# Mutating a nanobody against an Aquicella DUF4286 protein

An arginine projects from a helix of the target, a DUF4286 domain-containing protein from Aquicella, and meets both a glutamate and an isoleucine of the starting nanobody. Nothing here is tested at the bench: all structures and changes in binding are computed.

Target sequence: MVIYEVNLSINNDIFQEYYEWLLPHIQQMLLFNGFIKSEIGMVENNEDDNQNHLRVSYTVDSYDNLQHYFDHHASEMRAEAINRFGDKINVTRRIILEPLTLCA

Starting nanobody: QVQLQESGGGLEQPGGSLRLSCATSGVISSMMAMGWYRQAPGKQRELVATFEGRDIEHYADFVEGRFTISRDNAKNTVYLQMNGLRPEDTAVYYCHAILGNAATGEEQDYWGQGTQVTVSS

The two are predicted to dock like this:
Amino acid sequence: MVIYEVNLSINNDIFQEYYEWLLPHIQQMLLFNGFIKSEIGMVENNEDDNQNHLRVSYTVDSYDNLQHYFDHHASEMRAEAINRFGDKINVTRRIILEPLTLCA
Amino acid sequence: QVQLQESGGGLEQPGGSLRLSCATSGVISSMMAMGWYRQAPGKQRELVATFEGRDIEHYADFVEGRFTISRDNAKNTVYLQMNGLRPEDTAVYYCHAILGNAATGEEQDYWGQGTQVTVSS
């Protein structure tokens, strides 16, 4: 099991349009083989930078299924966002290996 | 900071050819994605062609076999060979890459400054 984490920095003037586009986009991502769930959250921002920050994570059942997404679908999914919003959204990405949940 | 530098744009006639180059200070073989987008006046930026990792090439449908993406790992350079140019190919062409940021350990998008391609009508 792996987590594909996407961190987004979005100018405030386009944030509502981006968020409305993003939710259906995440639902499409969850249809890919091995994608189990997504968690979306606002990231606390203490900067006066006129931006909102979102963290979107995907839990994927294996690295192989995430790699299949990169190999076969990711270019089209990224192009959809770039087509609508250009370079107005900053995106960073990481893969979290061997996630472990500990409960109290 | 990774820099992308495009070259090879210019003015061409319909049916002509151009070869775009994108040199990078990053290591191409370690990139998650690298390729080309374009943006015509009054239009959205759209994918043209990209490498996903080492061996997988993706082309937009409008390319229709006319363009070929290639790379030279030793020179850290990606190319777009554009044949059969049409007036609708007129746009600014941007090099795009996704690669790691050593400071954060995260993969990030990088864009070149763009190179103009103009195909006369």

Numbering runs sequentially along each chain, without an antibody scheme. The arginine is target R78, and its partners are binder E52 in CDR2 and I98 in CDR3. CDR2 also lies against helical target residues D71 and S75, while the framework covers A79, I82 and N83. CDR3 follows a target strand through T92, R93 and R94. Each step mutates the incumbent, the best design so far, and is compared with it.

## Step 1: E52Y/I98L

E52Y/I98L ranks far lower than the starting design. Both mutations alter partners of target R78: tyrosine removes the charge behind the E52 salt bridge, and leucine shifts the branch point of the side chain at 98. The variant cannot be placed reliably on the target, so its contacts are unknown.

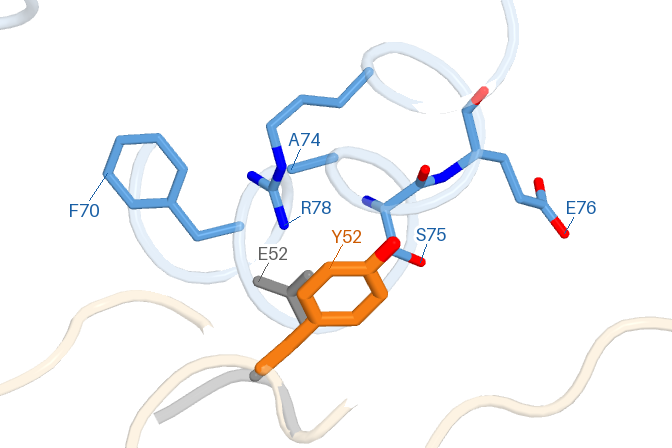
E52Y overlaid on the incumbent's pose near target S75 and R78, with the old side chain gray, the new one orange and target residues blue. Each close-up shows one of several predicted models, with close polar atoms joined by dashes; the text goes by what most predictions agree on, which may be fewer bonds.

## Step 2: E52D/D109T

Computed binding drops steeply with E52D/D109T, and no dependable pose emerges. Aspartate keeps the charge at binder position 52 but has less reach toward target R78. Threonine cannot reproduce the salt bridge between CDR3 residue D109 and target R93. Either change could be responsible.

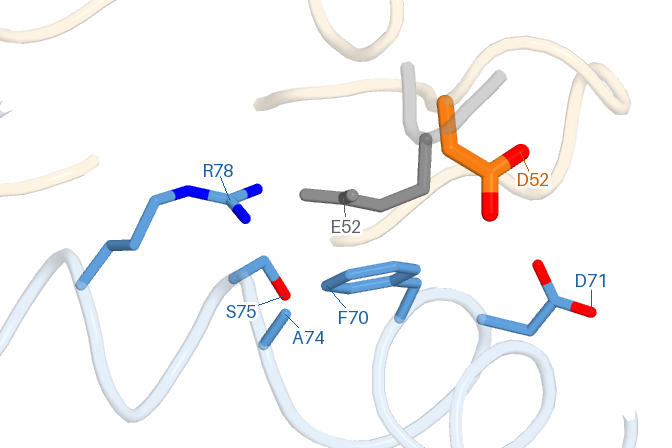
E52D overlaid on the incumbent's pose, with target D71, S75 and R78.

## Step 3: T50R/E106Y/D109A

T50R/E106Y/D109A underperforms badly in silico. In the incumbent, CDR2 residue T50 grazes target S75, while E106 and D109 in CDR3 pair with target R94 and R93. Adding an arginine and removing two acids plausibly suits this arginine-rich site poorly, although the binding mode is unresolved.

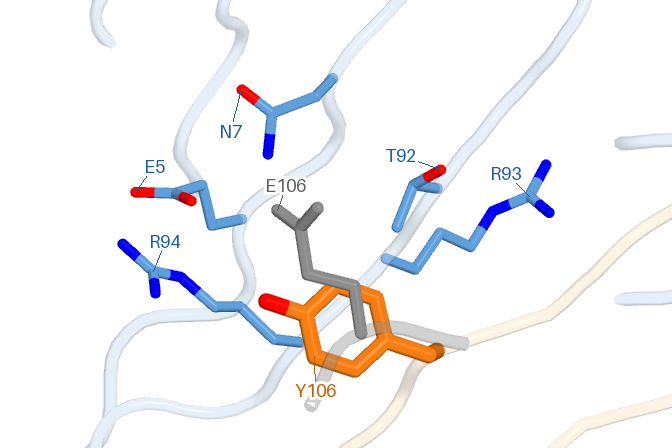
E106Y with target E5, R93 and R94.

## Step 4: I56F/E106K

With I56F/E106K, the modelled interface deteriorates sharply and the pose becomes uncertain. Phenylalanine adds bulk where CDR2 residue I56 rests against target D71. Lysine could relieve the repulsion between binder E106 and target E5, but it also puts a positive charge beside target R94.

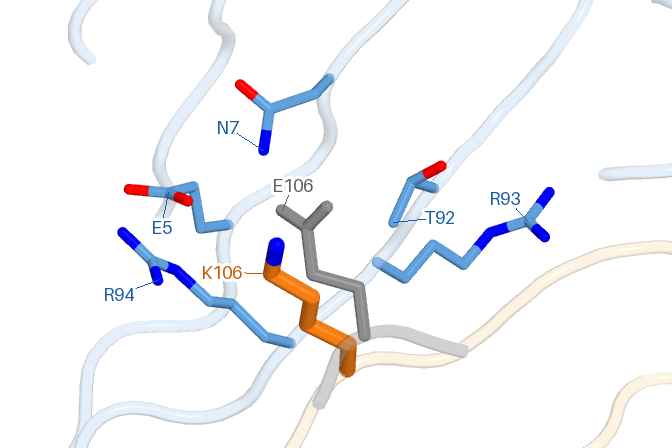
E106K with target E5 and R94.

## Step 5: E106S/D109N

E106S/D109N is predicted to bind much worse, with no trustworthy placement. Both new side chains can form hydrogen bonds, but neither is charged. The result suggests that polarity alone does not replace the pair of salt bridges to target R93 and R94.

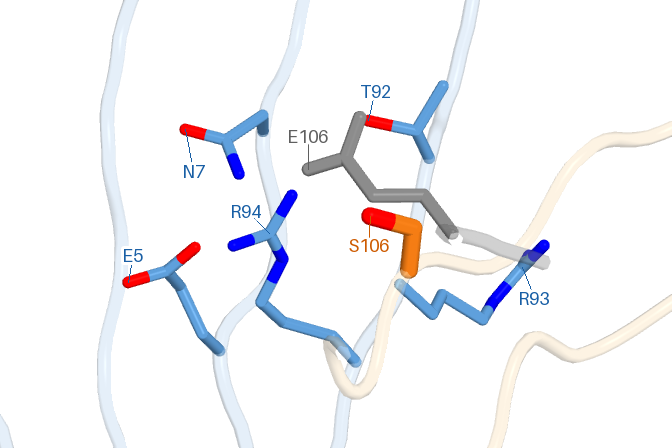
E106S overlaid on the incumbent's pose, with target E5, R93 and R94.

## Step 6: A33V/I56L

A33V/I56L ranks lower. Valine in CDR1 only brushes target R78, as alanine does, and L56 lies against target D71 just as isoleucine does. The contacts do not explain the decline.

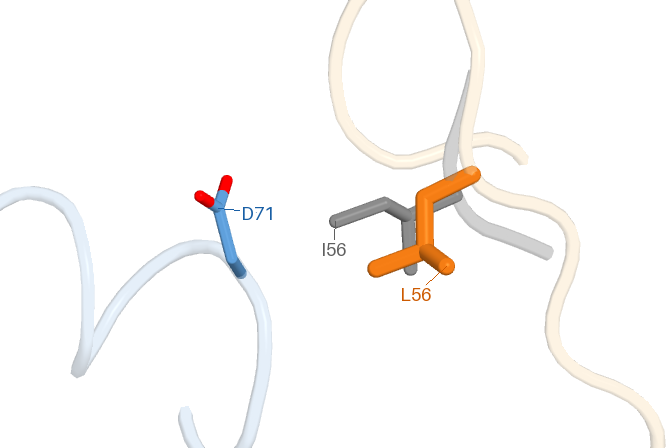
I56L beside target D71.

## Step 7: I56E/T104A

Computed binding goes down with I56E/T104A. Binder E56 still touches target D71 but brings a like charge close to it, and CDR3 position 104 shifts its faint contact from target R94 to N7 and T92. Binder R54 gains a salt bridge to D71 and Q44 a hydrogen bond to the target N83 backbone, whereas E106 loses R94 and R45 loses I82. Repulsion and lost contacts may outweigh the gains.

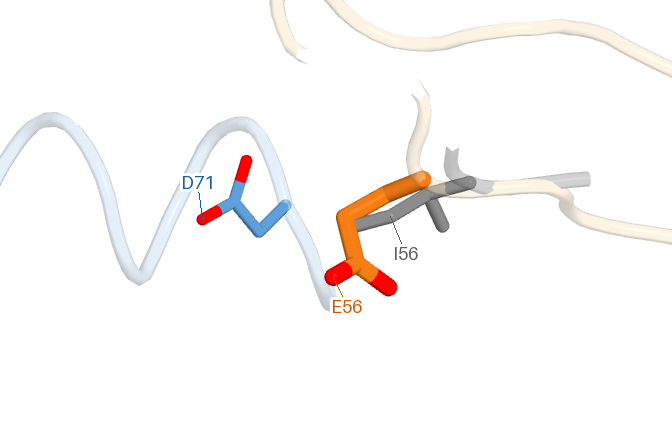
I56E beside target D71.

## Step 8: I98Y/E106K

I98Y/E106K falls far below the incumbent in the ranking. A large ring replaces the isoleucine against target R78, and the charge facing target R94 is again reversed. Crowding and repulsion are both plausible, but the pose is too uncertain to distinguish them.

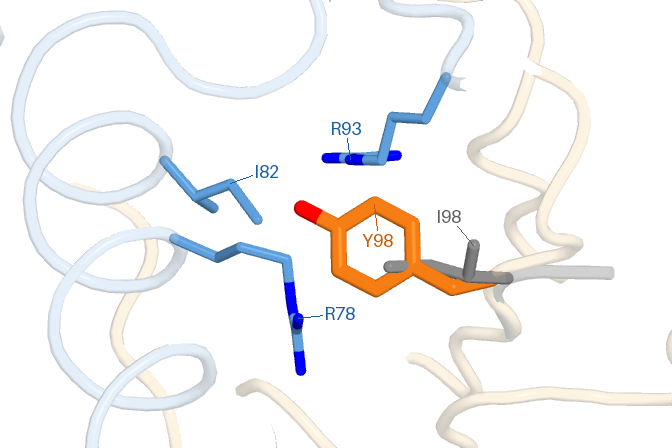
I98Y overlaid on the incumbent's pose, with target R78, I82 and R93.

## Step 9: S29Y/Q108S

S29Y/Q108S outperforms the starting design in silico and becomes the incumbent. CDR1 position 29 has no stable target contact before or after. In CDR3, Q108 lies against target T92, whereas serine only skims V91, T92 and R93. A smaller side chain may let the loop settle along the strand, but the contacts offer no clear explanation.

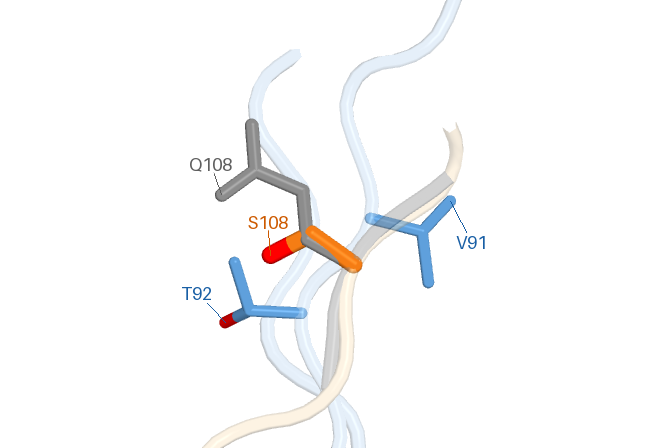
Q108S with target V91 and T92.

## Step 10: I98A/G100L/A102L

The modelled interface deteriorates severely with I98A/G100L/A102L, leaving no credible pose. Alanine trims away most of binder I98, which now touches both target R78 and R93. The leucines enlarge two CDR3 positions that have no lasting target contact. The three effects cannot be separated.

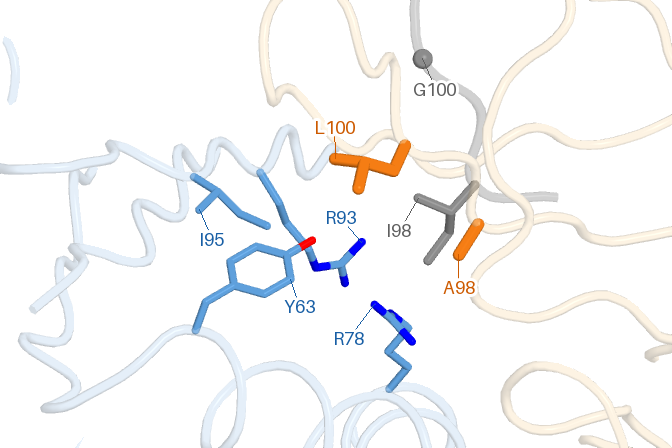
I98A and G100L with target Y63, R78, R93 and I95.

## Step 11: I56S/I98S

I56S/I98S is predicted to bind far worse. Small polar serines replace the isoleucines that meet target D71 and the R78 and R93 pair. Losing nonpolar surface in two loops at once may be costly, though the variant's position on the target is undetermined.

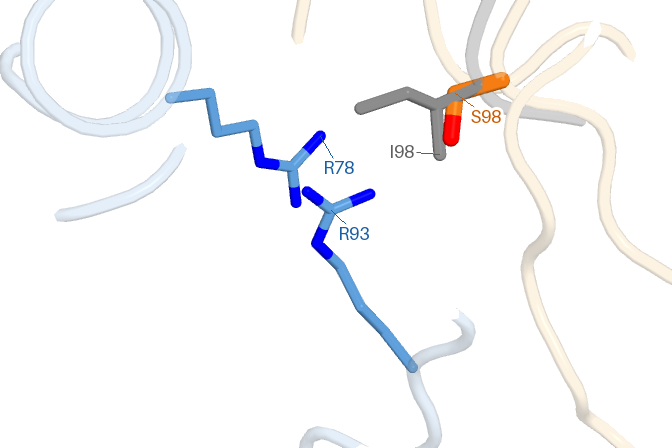
I98S with target R78 and R93.

## Step 12: I56V/I98L/D109Y

Computed binding falls a long way with I56V/I98L/D109Y, and the complex has no reliable geometry. The first two mutations keep aliphatic side chains against target D71 and R78. The third is chemically the most drastic, replacing the acid paired with target R93 by a neutral ring, but it is not isolated.

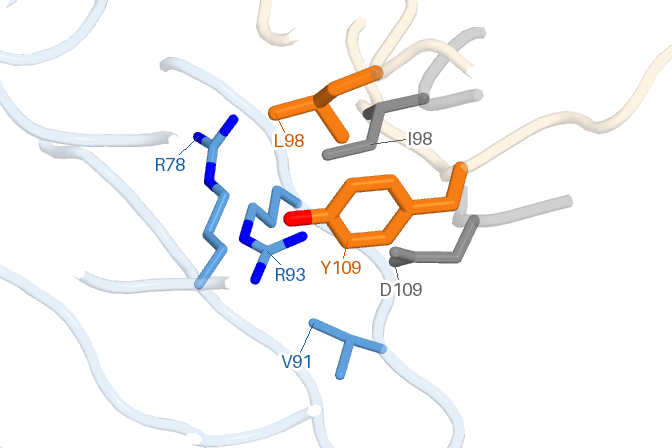
D109Y and I98L with target R78, V91 and R93.

## Step 13: I98A/E107H

I98A/E107H ranks far lower. Binder A98 loses target R78 and barely reaches R93, while H107 retains the backbone-to-backbone hydrogen bond with R93. Binder H58 gains target E76 but loses a hydrogen bond to the D71 backbone, and W111 loses target D87. One reading is that trimming 98 and removing the acid at 107 together leave the two arginines poorly matched.

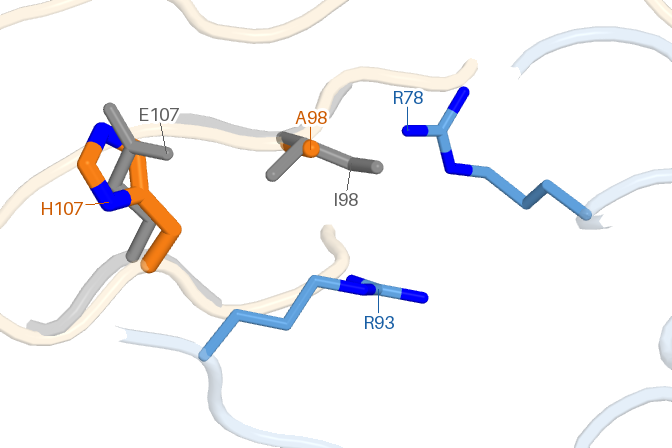
E107H and I98A with target R78 and R93.

## Step 14: A33V/I98V

A33V/I98V underperforms by a wide margin in silico. Binder position 33 grows and position 98 shrinks, both next to target R78. The changes are chemically mild, and without a dependable pose the size of the decline is unexplained.

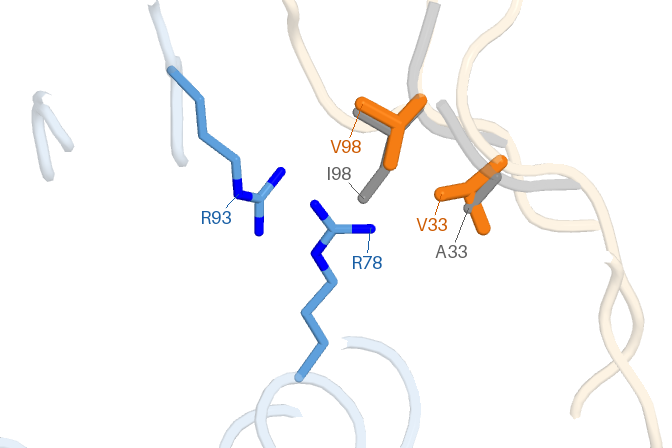
I98V and A33V with target R78 and R93.

## Step 15: E52W/I56N

With E52W/I56N, predicted binding is much worse and the placement is uncertain. Tryptophan replaces the acid that pairs with target R78 and touches S75, while asparagine replaces the nonpolar contact with target D71. The large indole may not fit against this helix.

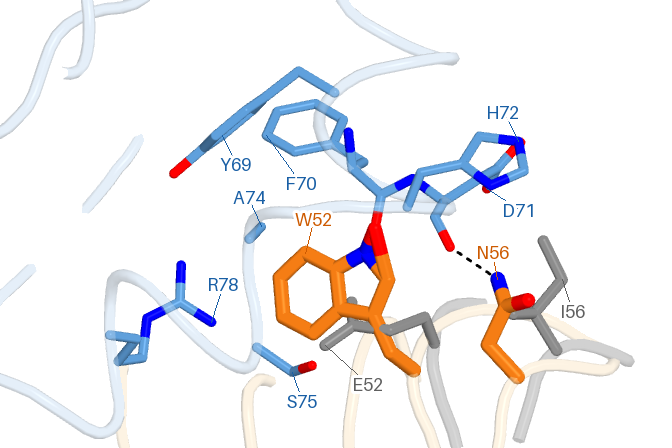
E52W and I56N with target F70, D71, S75 and R78.

## Step 16: E52N/G100L

The modelled interface improves with E52N/G100L, and both mutations are carried forward. Binder N52 gives up target S75 and the R78 salt bridge and instead hydrogen-bonds to target D71. Neighboring R54 gains a salt bridge to D71 and contact with target Q67. Binder M32 loses target F70, H58 its hydrogen bond to the D71 backbone, and W111 its contact with D87.

A small neutral amide can donate a hydrogen bond to D71, where aspartate would face a like charge and aromatic rings might crowd the helix. L100, like the glycine it replaces, makes no persistent contact, though it could contribute through loop shape.

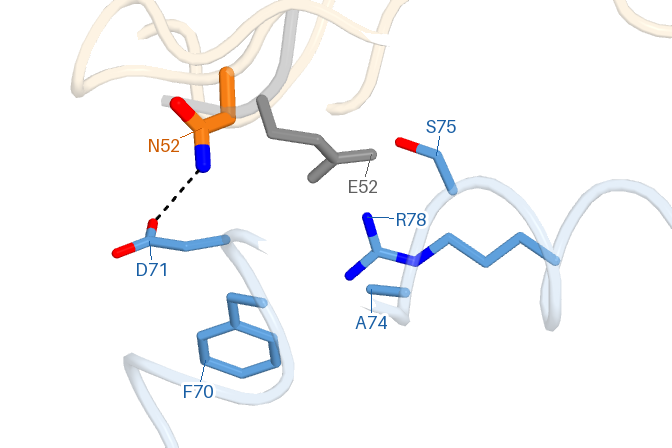
E52N with target D71, S75 and R78.

## Step 17: I56V/S108L

I56V/S108L sends computed binding sharply down. Valine shortens the binder side chain against target D71, and leucine adds bulk where S108 lightly touches target V91 and T92. A preference for a small residue at 108 would agree with step 9, but no reliable pose confirms it.

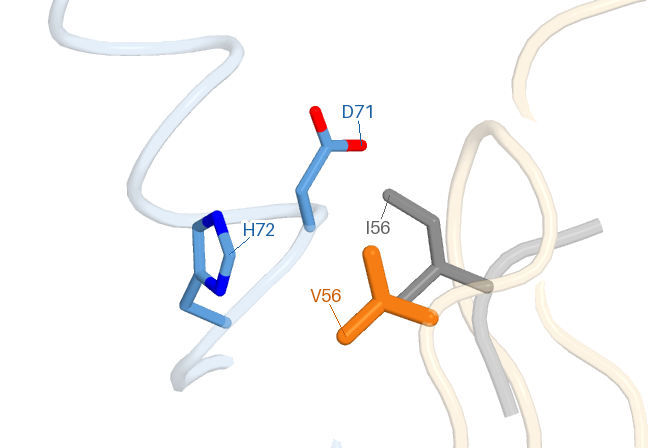
I56V with target D71 and H72.

## Step 18: G53S/I98A/E106I

G53S/I98A/E106I ranks higher and becomes the incumbent. CDR2 position 53 remains without a stable contact, and A98 no longer touches target R78. I106 exchanges the salt bridge with target R94 for nonpolar contact with T92. Meanwhile, binder E107 gains salt bridges to both R78 and R93.

Alanine may open room for E107 to reach these arginines, an opportunity histidine could not use in step 13. However, I98A also appears with E107 intact in the unsuccessful step 10, so any benefit seems to depend on the surrounding mutations.

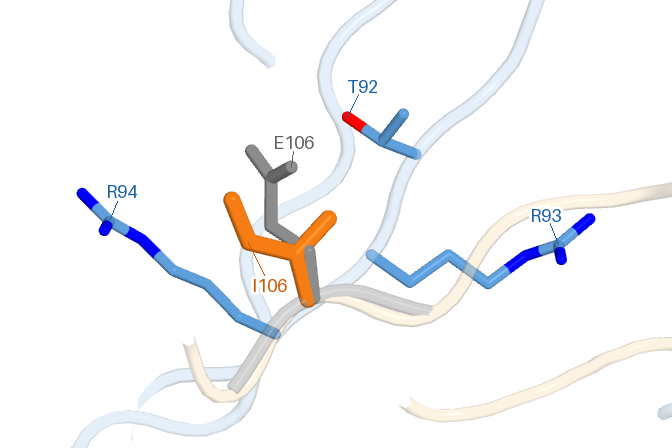
E106I with target T92, R93 and R94.

## Step 19: I106N/E107Y/S108N

I106N/E107Y/S108N is predicted to bind far worse. Binder N106 leaves target T92 and only grazes R93 and R94. Y107 keeps its backbone hydrogen bond and contact with R93, touches target F70 and hydrogen-bonds to R78, but both salt bridges disappear. Binder N108 now lies against T92 and M32 regains F70. These additions apparently fail to offset the lost charge pairing and the loss of I106.

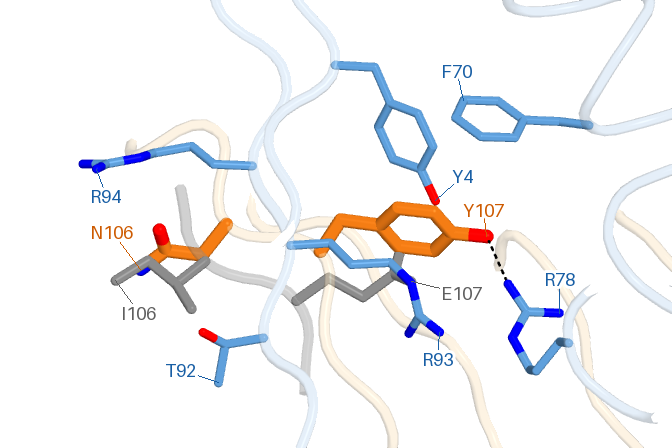
E107Y and I106N with target F70, R78, T92 and R93.

## The final design

The best design is that of step 18, which carries S29Y/E52N/G53S/I98A/G100L/E106I/Q108S. It ranks far higher than the starting nanobody, and its interface is predicted with confidence.

Final nanobody: QVQLQESGGGLEQPGGSLRLSCATSGVIYSMMAMGWYRQAPGKQRELVATFNSRDIEHYADFVEGRFTISRDNAKNTVYLQMNGLRPEDTAVYYCHAALLNAATGIESDYWGQGTQVTVSS

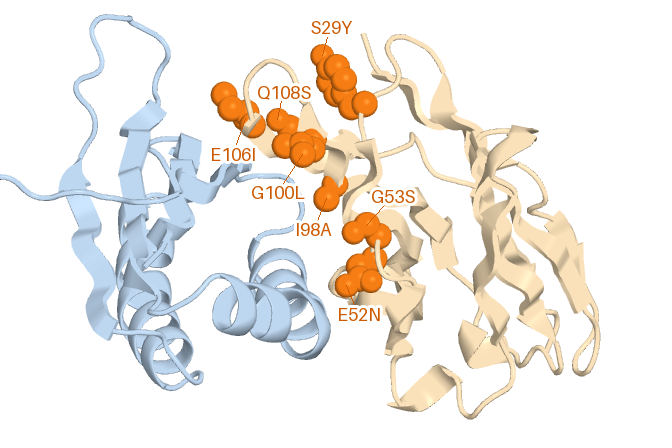
The whole final complex, with the target pale blue, the binder pale orange and side chains that differ from the start as orange spheres.

## What the predictions favor

No mutation is tested alone, so these preferences are inferences from combinations.

Target R78 and R93 favor acidic partners in CDR3. Binder E107 pairs with both and also bonds to the R93 backbone, while D109 adds another salt bridge to R93. Every variant that replaces either acid ranks far lower. The original salt bridges from binder positions 52 and 106, by contrast, are dispensable in the right setting.

Along the target strand, the predictions favor isoleucine at binder position 106 against T92 and a small serine at 108. Alanine at 98 is favored only in the company of G53S/E106I, on a design already carrying N52 and L100.

Target D71 favors a compact hydrogen-bond donor at binder position 52, a positive charge at 54 and isoleucine at 56, where every replacement belongs to a lower-ranking variant. Binder H58 covers target S75 and E76. Framework residues Y37, Q44, R45, L47 and W111 cover the helix around A79, I82 and N83, though none is varied.

The predictions argue against an acid at 56, large rings at 52 or 98, lysine at 106, and any loss of negative charge at 107 or 109.